Antibody mutations and predicted binding to the PqqA binding protein

The target was the PqqA binding protein from Alphaproteobacteria: MITAQSQPALSRGVKLRFDQAREAWVLLAPERMFALDQPSTEILKLVDGERTVEAISDDLAARFNAPRDVILADVVTFLEDLRQKGAVRS

The starting antibody Fv, numbered sequentially along each chain, was: VH: EVQLVESGGGVVQPGGSLRLSCVASGFTFSSYGMNWVRQAPGKGLEWVAFVWRYSGFKYYAESVRGRFTISRDDSKNTVFLQMDSLRPEDTAIYYCAKDPWGNGFLDEENYSDHWGQGTLVTVSS VL: QSALTQPASVSGSPGQSITISCTGTTSDVESLGFVSWYQQHPGKAPKAIIFDVSKRPSGISNRFSGSKFGNTASLTISGLQAEDEADYYCAADSDSEPILFGGGTKVTVL

The predicted pose of the binder on its target:
């Protein structure tokens, strides 16, 4: 389960890359490529296996001028969904 | 069938406030971001605001930043636009539009574009 | 004053092909996005007809096609029909906005 104290990372074989042909950020998985919307890109750029979800959320809350607790809940939910889909590990 | 129904438009004086609502049905509302897009009489489309499927992430056009607030209530399948400090140039039909992408995956089969029919906001004395 | 420039109007006769251009006027438009196209009939809400430069949503006729070369996207309508008379908008991402619309093109069927 993803928590505020988790240090999420992309799963083995999953990579965040800028696709120059599409001029967009993508998540590369072993048999698929997924184009990312802007909020997903901003969250995943901070996922490095070292930052806690809390630290990620503090950065995003400041950047979006949004209540920290709301951003934290959103980030936990987003990353837990990706963990269940096998794209994120903690 | 997907439906998006805007309400809350009307006539208001400059400096006034108005709150628009858009009630959604026919899809899993909590899986999609929502946009407001406006169109002044006889003019083109102008994007106004976006709220992601997770409500802490919001984006605004520069022309409305600091005056308008987008929000959502997933328990009511509703997205809102709170418009404060209204100006005559805010006069427009306001559409809500579902973000065509859900759950982070872009697939031709899952692309789904839907717009409401709009609600008119008139800002005049 | 859109950073995406479209011609104000384009016309054609039934059965012909027409092309609408959409040119990015700032470098951030050229570097950032997938182009989409929206059709709007008078008094109606817009409807997406092309996304990701050249893909058609389900239910959109293959008479509509899209392409991009350099900083210019193009919408082509082949076999022009009376019901194609509408306003058409391109849209792309920019550095500051998730959706940036072009100024719109009125298509007239003669």
């Amino acid at each position: 389960m993803i928590t505020a104290q988790s240090q999420p990372a992309l799963s083995r074989g999953v990579k965040l890359r800028f696709d120059q042909a599409r001029e967009a950020w993508v998540l590369l998985a072993p048999e698929r490529m997924f184009a990312l919307d802007q909020p997903s890109t901003e969250i995943l750029k901070l996922v490095d296996g070292e930052r806690t979800v809390e630290a990620i959320s503090d950065d995003l809350a400041a950047r979006f001028n949004a209540p920290r607790d709301v951003i934290l809940a959103d980030v936990v939910t987003f990353l837990e969904d990706l963990r269940q889909k096998g794209a994120v590990r903690s | 069938e997907v439906q998006l129904v805007e309400s809350g438009g009307g006539v208001v004086q400059p400096g006034g406030s108005l709150r628009l609502s858009c009630v959604a049905s026919g899809f899993t509302f909590s899986s999609y971001g929502m946009n407001w897009v406006r169109q002044a009489p006889g003019k083109g489309l102008e994007w106004v605001a976006f709220v992601w499927r997770y409500s802490g992430f919001k984006y605004y056009a520069e022309s409305v930043r600091g005056r308008f607030t987008i929000s959502r209530d997933d328990s009511k399948n509703t997205v809102f636009l709170q418009m404060d400090s209204l100006r005559p140039e805010d006069t427009a039909i306001y559409y809500c539009a579902k973000d065509p992408w859900g759950n982070g995956f872009l697939d031709e089969e899952n692309y789904s574009d839907h717009w409401g029919q709009g609600t008119l906001v008139t800002v005049s004395s | 004053q859109s950073a995406l420039t479209q011609p104000a109007s384009v016309s054609g006769s039934p059965g012909q092909s027409i092309t609408i251009s959409c040119t990015g006027t700032t470098s951030d438009v050229e570097s950032l996005g997938f182009v989409s196209w929206y059709q709007q009939h008078p008094g109606k809400a817009p409807k997406a007809i092309i996304f990701d430069v050249s893909k058609r949503p389900s239910g959109i006729s293959n008479r509509f096609s899209g392409s991009k070369f350099g900083n210019t996207a193009s919408l082509t309508i082949s076999g022009l029909q009376a019901e194609d008379e509408a306003d058409y908008y391109c849209a792309a991402d920019s550095d500051s906005e998730p959706i940036l619309f072009g100024g719109g093109t009125k298509v007239t069927v003669l």

Every structure here was computed, and every binding outcome was inferred from those structures rather than measured.

1. When heavy-chain p.Leu106Glu was introduced into the starting design, the initial baseline, predicted binding was weakened. In CDR-H3, Leu106 had rested against target Ala35. Glutamate kept that contact and added a salt bridge to target Arg22, while heavy-chain Asp107 paired with target Arg32. However, heavy-chain Phe57 lost contact with target Leu60. Charged groups must shed water to pair, so the new bridges may have repaid too little. The baseline was retained.

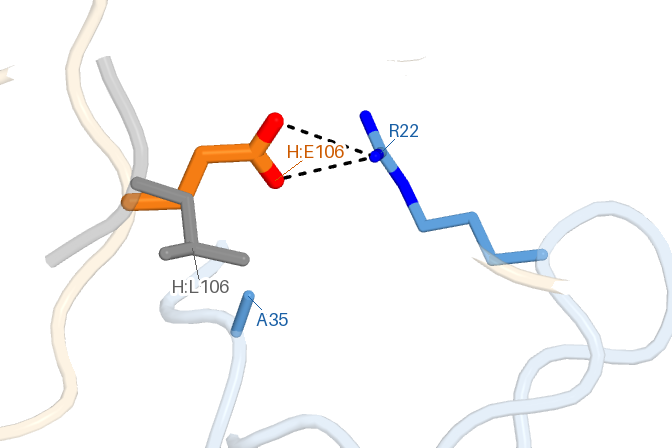
Heavy-chain p.Leu106Glu is shown with the old side chain in gray, the new one in orange, and target Arg22 and Ala35 in blue. The close-ups each come from a single predicted structure, whose polar contacts are dashed; a bond that most other predictions lack is treated as absent in the text.

2. With heavy-chain p.Phe50Met/p.Ser55Gly/p.Leu106Ala and light-chain p.Pro98Val applied, modelled binding was reduced. Met50 in CDR-H2 settled against target Pro39, and Ala106 formed a backbone hydrogen bond with target Ala35, while Gly55 and Val98 stayed peripheral. Despite other gains, heavy-chain Gly56 lost its hydrogen bond to target Asp74, and light-chain Lys68 its salt bridge to target Glu23. Those losses may have dominated, and the set was dropped.

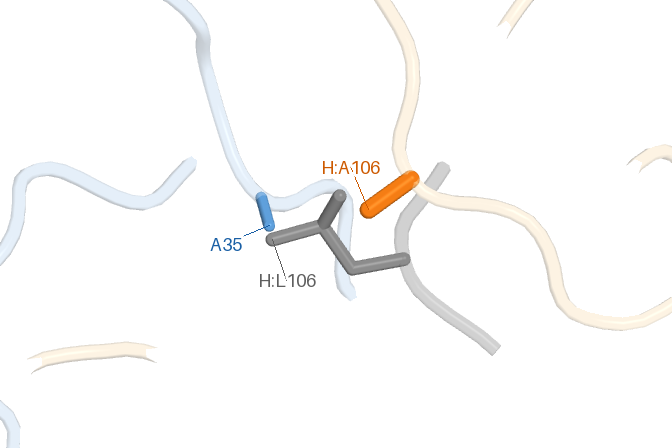
Heavy-chain p.Leu106Ala is shown beside target Ala35.

3. What heavy-chain p.Phe57Gln did to predicted binding was weaken it sharply. This CDR-H2 ring had lain against target Pro39, Ile43, Leu60, Phe64, Ile71 and Asp74, a mostly hydrophobic surface formed by helices. With glutamine, the antibody could not be placed reliably on the target. A polar amide was probably a poor substitute for a ring covering that patch, and Phe57 stayed.

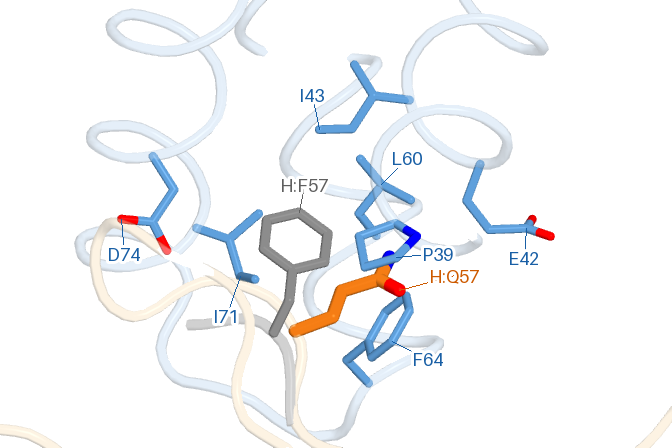
Heavy-chain p.Phe57Gln is laid onto the baseline pose among target Pro39, Ile43, Leu60, Phe64 and Ile71.

4. When heavy-chain p.Tyr54Phe/p.Tyr59His/p.Phe105Trp and light-chain p.Ser94Glu were introduced, computed binding was greatly weakened. Tyr54 had contacted target Asp74 and Thr77, Tyr59 target Pro39 and Phe64, and Phe105 target Phe34 and Lys85. Ser94 had only grazed target Gln38. No dependable pose emerged, so disturbed aromatic packing was only a plausible explanation. The variant was discarded.

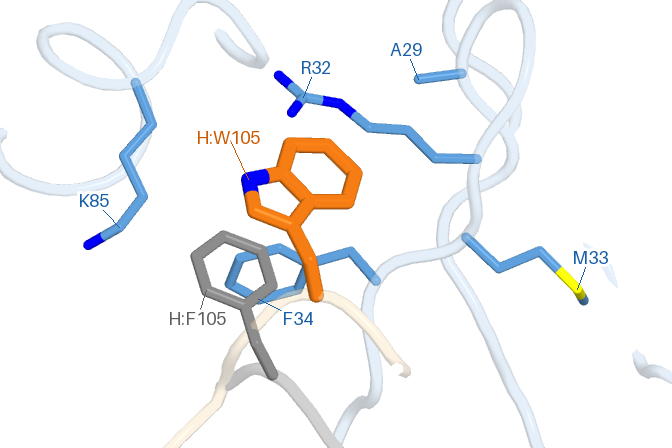
Heavy-chain p.Phe105Trp is shown near target Arg32, Phe34 and Lys85.

5. With heavy-chain p.Asn103Asp/p.Asp107Glu and light-chain p.Ser31Asn/p.Glu97Gly applied, predicted binding was enhanced. Neither CDR-H3 position had made steady contact before. Now the longer Glu107 reached target Phe34, and Asp103 brushed the oppositely charged target Lys85. Asn31 and Gly97 remained marginal, near target Glu23 and Gln38 respectively. Light-chain Phe34 gained contact with target Ala35, while heavy-chain Phe105 left target Lys85. No single mutation could be credited, and all four entered the baseline.

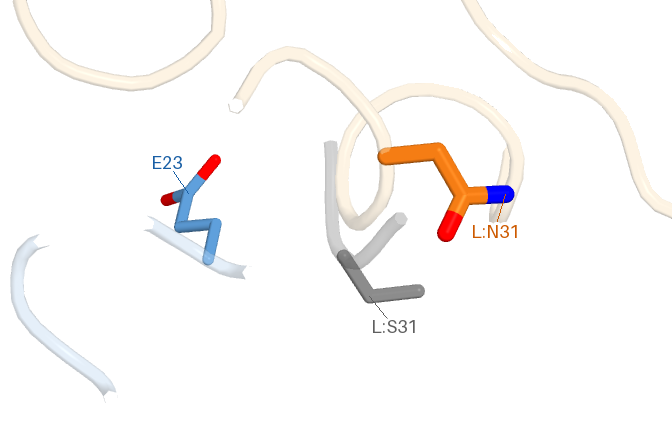
Light-chain p.Ser31Asn is shown beside target Glu23, with the old binder laid onto the new pose.

6. What light-chain p.Asp95Arg did to modelled binding was strengthen it. Asp95 in CDR-L3 had made no lasting contact, whereas arginine lay against target Asp37 and formed a backbone hydrogen bond with target Gln38. Light-chain Ser96 also reached Asp37, and heavy-chain Tyr59 hydrogen-bonded to target Glu42, although heavy-chain Gly104 and Leu106 lost backbone bonds. Swapping negative for positive charge beside an acidic residue probably helped the loop approach. This variant became the baseline.

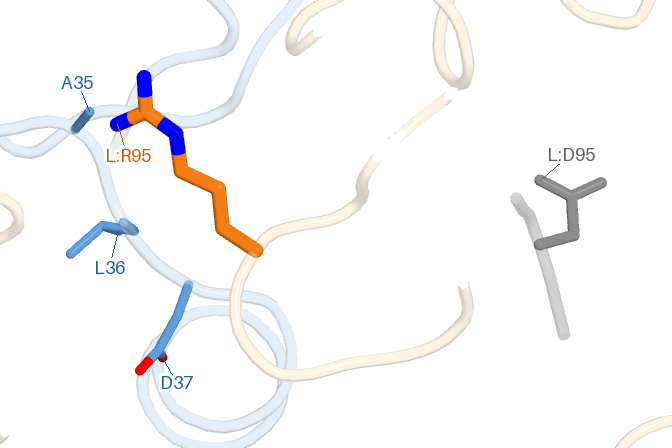
Light-chain p.Asp95Arg is shown near target Ala35, Leu36 and Asp37, with the old binder laid onto the new pose.

7. When heavy-chain p.Arg53Tyr/p.Lys58Ile/p.Phe105Tyr and light-chain p.Gly33Arg were introduced, expected binding was severely weakened. Arg53 had formed a salt bridge with target Asp37, and Phe105 had nestled against target Phe34, Leu36 and Leu82. Lys58 and Gly33 had made only glancing contacts. The variant had no trustworthy pose. Removing a charge partner and bringing a hydroxyl to a nonpolar patch could both have contributed, and the baseline stood.

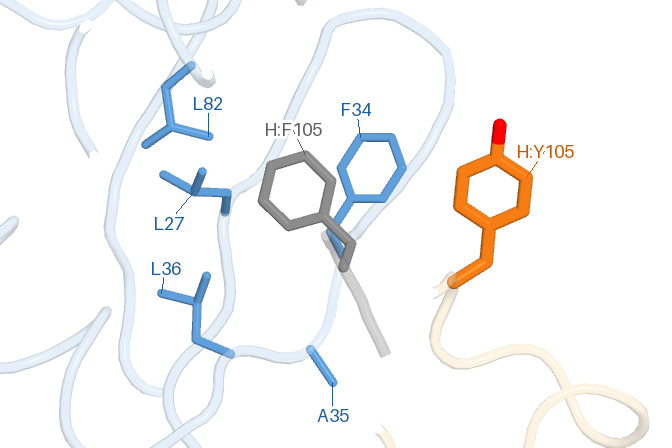
Heavy-chain p.Phe105Tyr is laid onto the baseline pose near target Leu27, Phe34, Leu36 and Leu82.

8. With light-chain p.Ser96Lys applied, predicted binding was reduced. Serine had sat against target Asp37, but lysine found no stable partner. Despite some gains elsewhere, the salt bridges from heavy-chain Arg53 to target Asp37 and from light-chain Lys68 to target Glu23 disappeared. This CDR-L3 position apparently suited a small side chain better than another positive charge, so serine was kept.

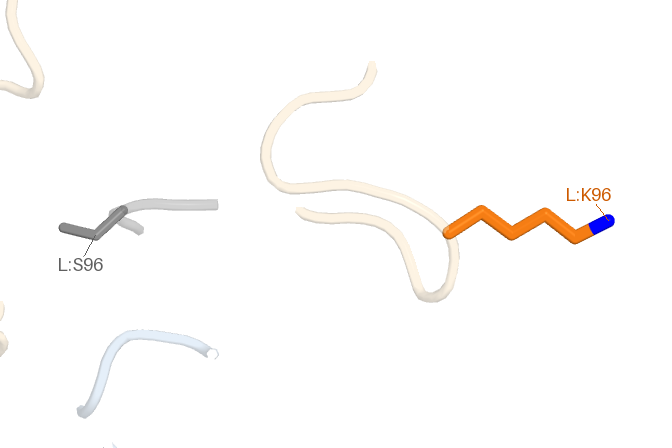
Light-chain p.Ser96Lys is shown with the old binder laid onto the new pose and no target residue close enough to draw.

9. What heavy-chain p.Tyr59Lys did to computed binding was weaken it greatly. The CDR-H2 tyrosine had spanned target Gln38, Pro39, Glu42 and Phe64, hydrogen-bonding to Glu42. Lysine merely skimmed Gln38, and heavy-chain Arg53 again lost its salt bridge. A flexible chain seemingly could not replace the broad ring, even with an acidic residue nearby. The mutation was rejected.

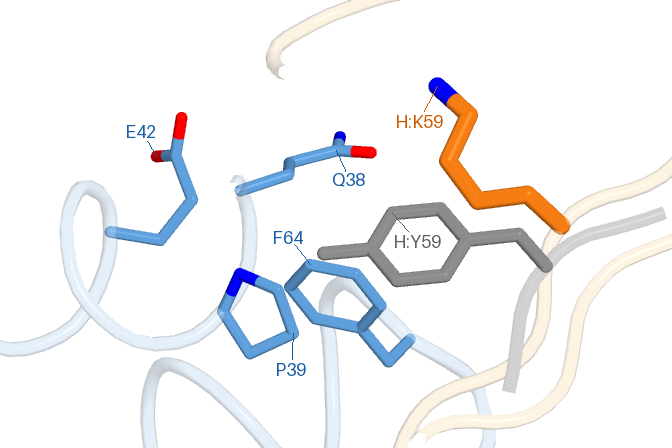
Heavy-chain p.Tyr59Lys is shown with target Gln38, Pro39, Glu42 and Phe64.

10. When heavy-chain p.Phe105Leu and light-chain p.Glu30Lys/p.Phe34Tyr/p.Val53Asp were introduced, predicted binding was improved. Leu105 retained only the contact with target Leu82, and Tyr34 stayed against target Ala24. Lys30 gave up the glutamate's contact with target Phe18, and light-chain position 53 remained off the interface. In CDR-L1, Asn31 and the Leu32 backbone newly engaged target Glu23, which perhaps outweighed the lost CDR-H3 packing. The individual effects could not be separated, and the whole set joined the baseline.

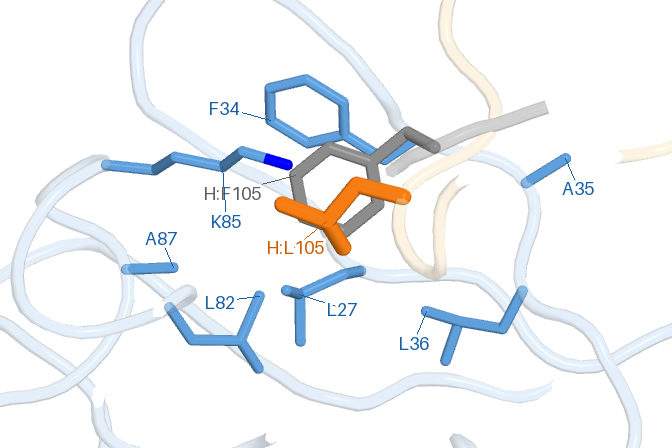
Heavy-chain p.Phe105Leu is shown among target Phe34, Leu36, Leu82 and Lys85.

11. With heavy-chain p.Tyr54His applied, modelled binding was sharply reduced. This CDR-H2 tyrosine had stretched along a target helix, touching Asp74, Thr77 and Phe78, whereas histidine reached only Asp74. Heavy-chain Trp52 also lost target Ser40, and light-chain Ser94 lost its backbone bond to target Gln38. The smaller, more polar ring probably covered the helix too poorly, and tyrosine was retained.

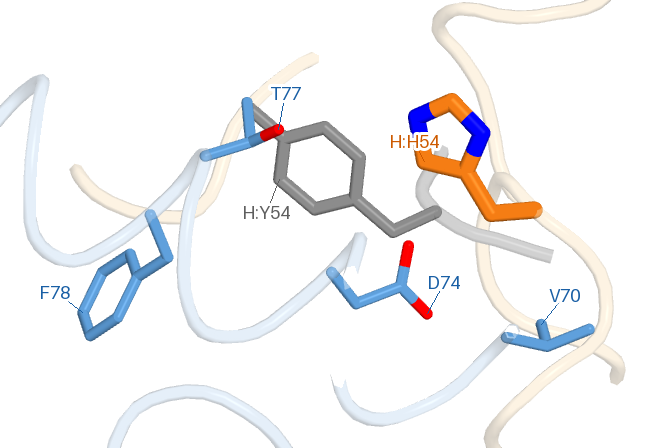
Heavy-chain p.Tyr54His is shown with target Val70, Asp74, Thr77 and Phe78.

12. What heavy-chain p.Tyr54Val/p.Tyr59Gln/p.Glu107His and light-chain p.Asn31Lys did to predicted binding was weaken it severely. Val54 lost target Thr77 and Phe78, Gln59 lost target Pro39 and Phe64, and His107 made no steady contact. Lys31 still met target Glu23, but the light-chain Leu32 hydrogen bond there vanished. Heavy-chain Trp52 also lost packing. Given the earlier single mutations, removing both tyrosines was the likeliest cause. Nothing was carried forward.

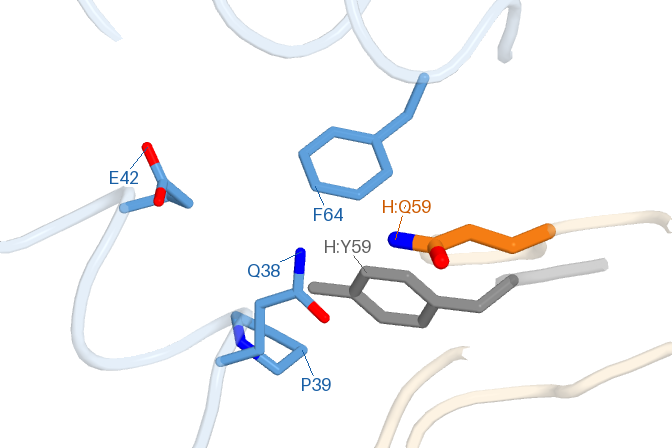
Heavy-chain p.Tyr59Gln is shown with target Gln38, Pro39, Glu42 and Phe64.

13. When heavy-chain p.Leu106Ser/p.Glu108Gln/p.Glu109Ala/p.Asn110Asp was introduced, computed binding was greatly weakened. Leu106 had lightly touched target Phe34 and Ala35, which serine did not, and the other positions had no persistent contact before or after. The contacts did not explain so large a loss, though the shape of CDR-H3 may have changed. The baseline was kept.

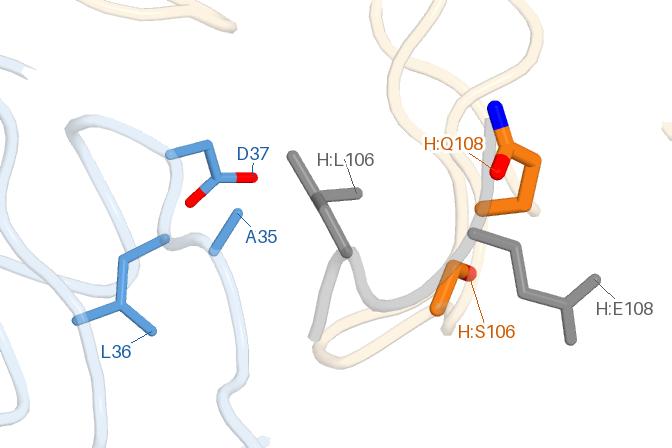
Heavy-chain p.Leu106Ser/p.Glu108Gln is shown near target Ala35, Leu36 and Asp37.

14. With heavy-chain p.Tyr54Trp/p.Tyr59Trp and light-chain p.Gly33Arg/p.Tyr34Lys applied, expected binding was drastically reduced. Both heavy-chain tyrosines had rested on target helices, while in CDR-L1 the Gly33 backbone had bonded to target Glu23 and Tyr34 had covered target Ala24. No reliable complex was obtained. Bulkier rings or a disrupted CDR-L1 could have been responsible, and the variant was set aside.

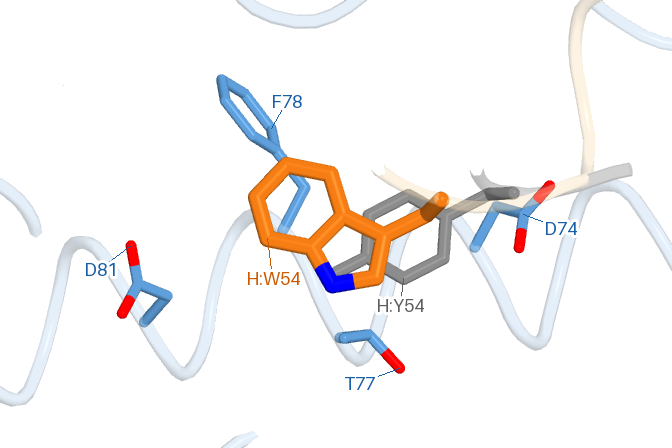
Heavy-chain p.Tyr54Trp is shown with target Asp74, Thr77, Phe78 and Asp81.

15. What light-chain p.Gly33Tyr did to predicted binding was weaken it steeply. Tyrosine gained packing against target Phe18, Glu23 and Ala24, but the backbone hydrogen bonds from light-chain positions 32 and 33 to Glu23 were lost, along with the light-chain Asn31 contact. Glycine probably allowed a close backbone approach worth more than the added surface, and it stayed in the baseline.

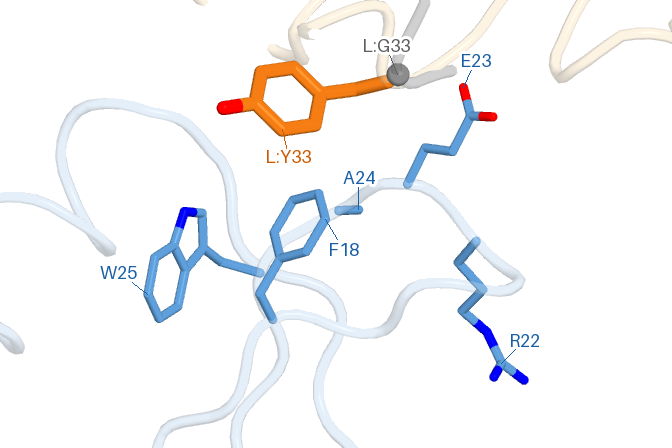
Light-chain p.Gly33Tyr is shown near target Phe18, Glu23 and Ala24.

16. When heavy-chain p.Tyr59Phe/p.Leu105Asp/p.Glu107Thr and light-chain p.Arg95Val were introduced, modelled binding was greatly weakened. Tyr59 had contacted target Gln38, Pro39 and Phe64, Leu105 target Leu82, and Arg95 target Asp37 and Gln38, while Glu107 had been peripheral. The new pose was too uncertain to interpret. Placing a charge beside Leu82 and removing the arginine were both plausible causes, and the set was dropped.

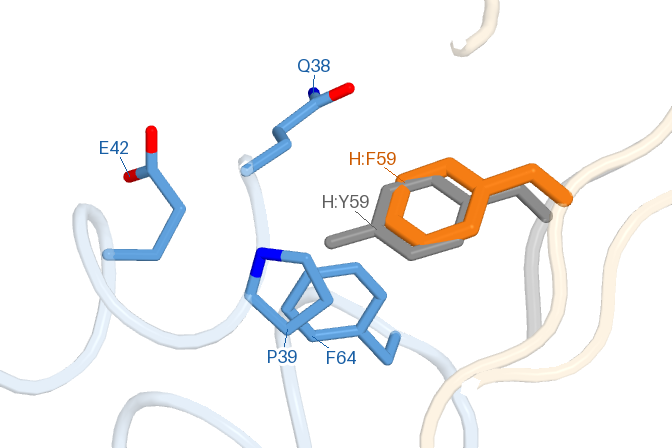
Heavy-chain p.Tyr59Phe is shown with target Gln38, Pro39, Glu42 and Phe64.

The best design overall was variant 10, with far better predicted binding than the start. It carried heavy-chain p.Asn103Asp/p.Phe105Leu/p.Asp107Glu and light-chain p.Glu30Lys/p.Ser31Asn/p.Phe34Tyr/p.Val53Asp/p.Asp95Arg/p.Glu97Gly.

Its sequence was: VH: EVQLVESGGGVVQPGGSLRLSCVASGFTFSSYGMNWVRQAPGKGLEWVAFVWRYSGFKYYAESVRGRFTISRDDSKNTVFLQMDSLRPEDTAIYYCAKDPWGDGLLEEENYSDHWGQGTLVTVSS VL: QSALTQPASVSGSPGQSITISCTGTTSDVKNLGYVSWYQQHPGKAPKAIIFDDSKRPSGISNRFSGSKFGNTASLTISGLQAEDEADYYCAADSRSGPILFGGGTKVTVL

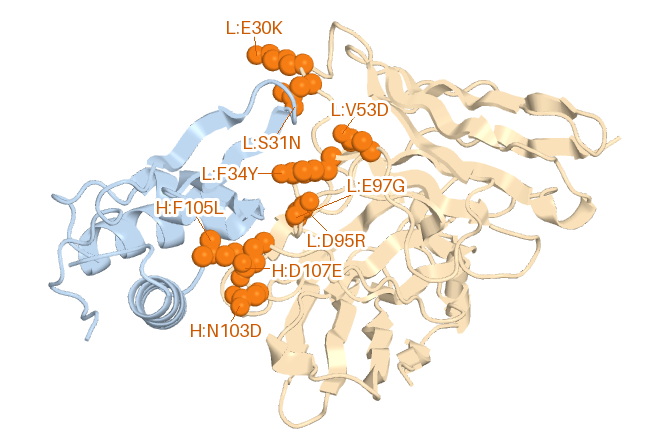
The whole final complex is shown with the target in pale blue, the binder in pale orange, and side chains differing from the start as orange spheres.

The predictions favored an aromatic heavy-chain CDR-H2, with Phe57 on the hydrophobic patch around target Ile43, Leu60 and Ile71, Tyr54 along target Asp74, Thr77 and Phe78, and Tyr59 over target Pro39 and Phe64. Heavy-chain Trp52 and Gly56, never mutated, hydrogen-bonded to target Asp37 and Asp74 respectively. Arginines at heavy-chain 53 and light-chain 95 appeared to suit target Asp37, alongside a small serine at light-chain 96. In CDR-H3, hydrophobic Leu105 met target Leu82, and Asp103 paired with target Lys85 despite lying near target Asp81. In CDR-L1, Gly33 seemed to let the backbone reach target Glu23.

The predictions argued against smaller, more polar replacements at heavy-chain 54, 57 and 59, bulk at light-chain 33, and lysine at light-chain 96. Every variant that replaced heavy-chain Leu106 also fared worse. Overall, they favored preserving the aromatic packing and the close approach of CDR-L1 while placing positive charge where it could actually reach target Asp37.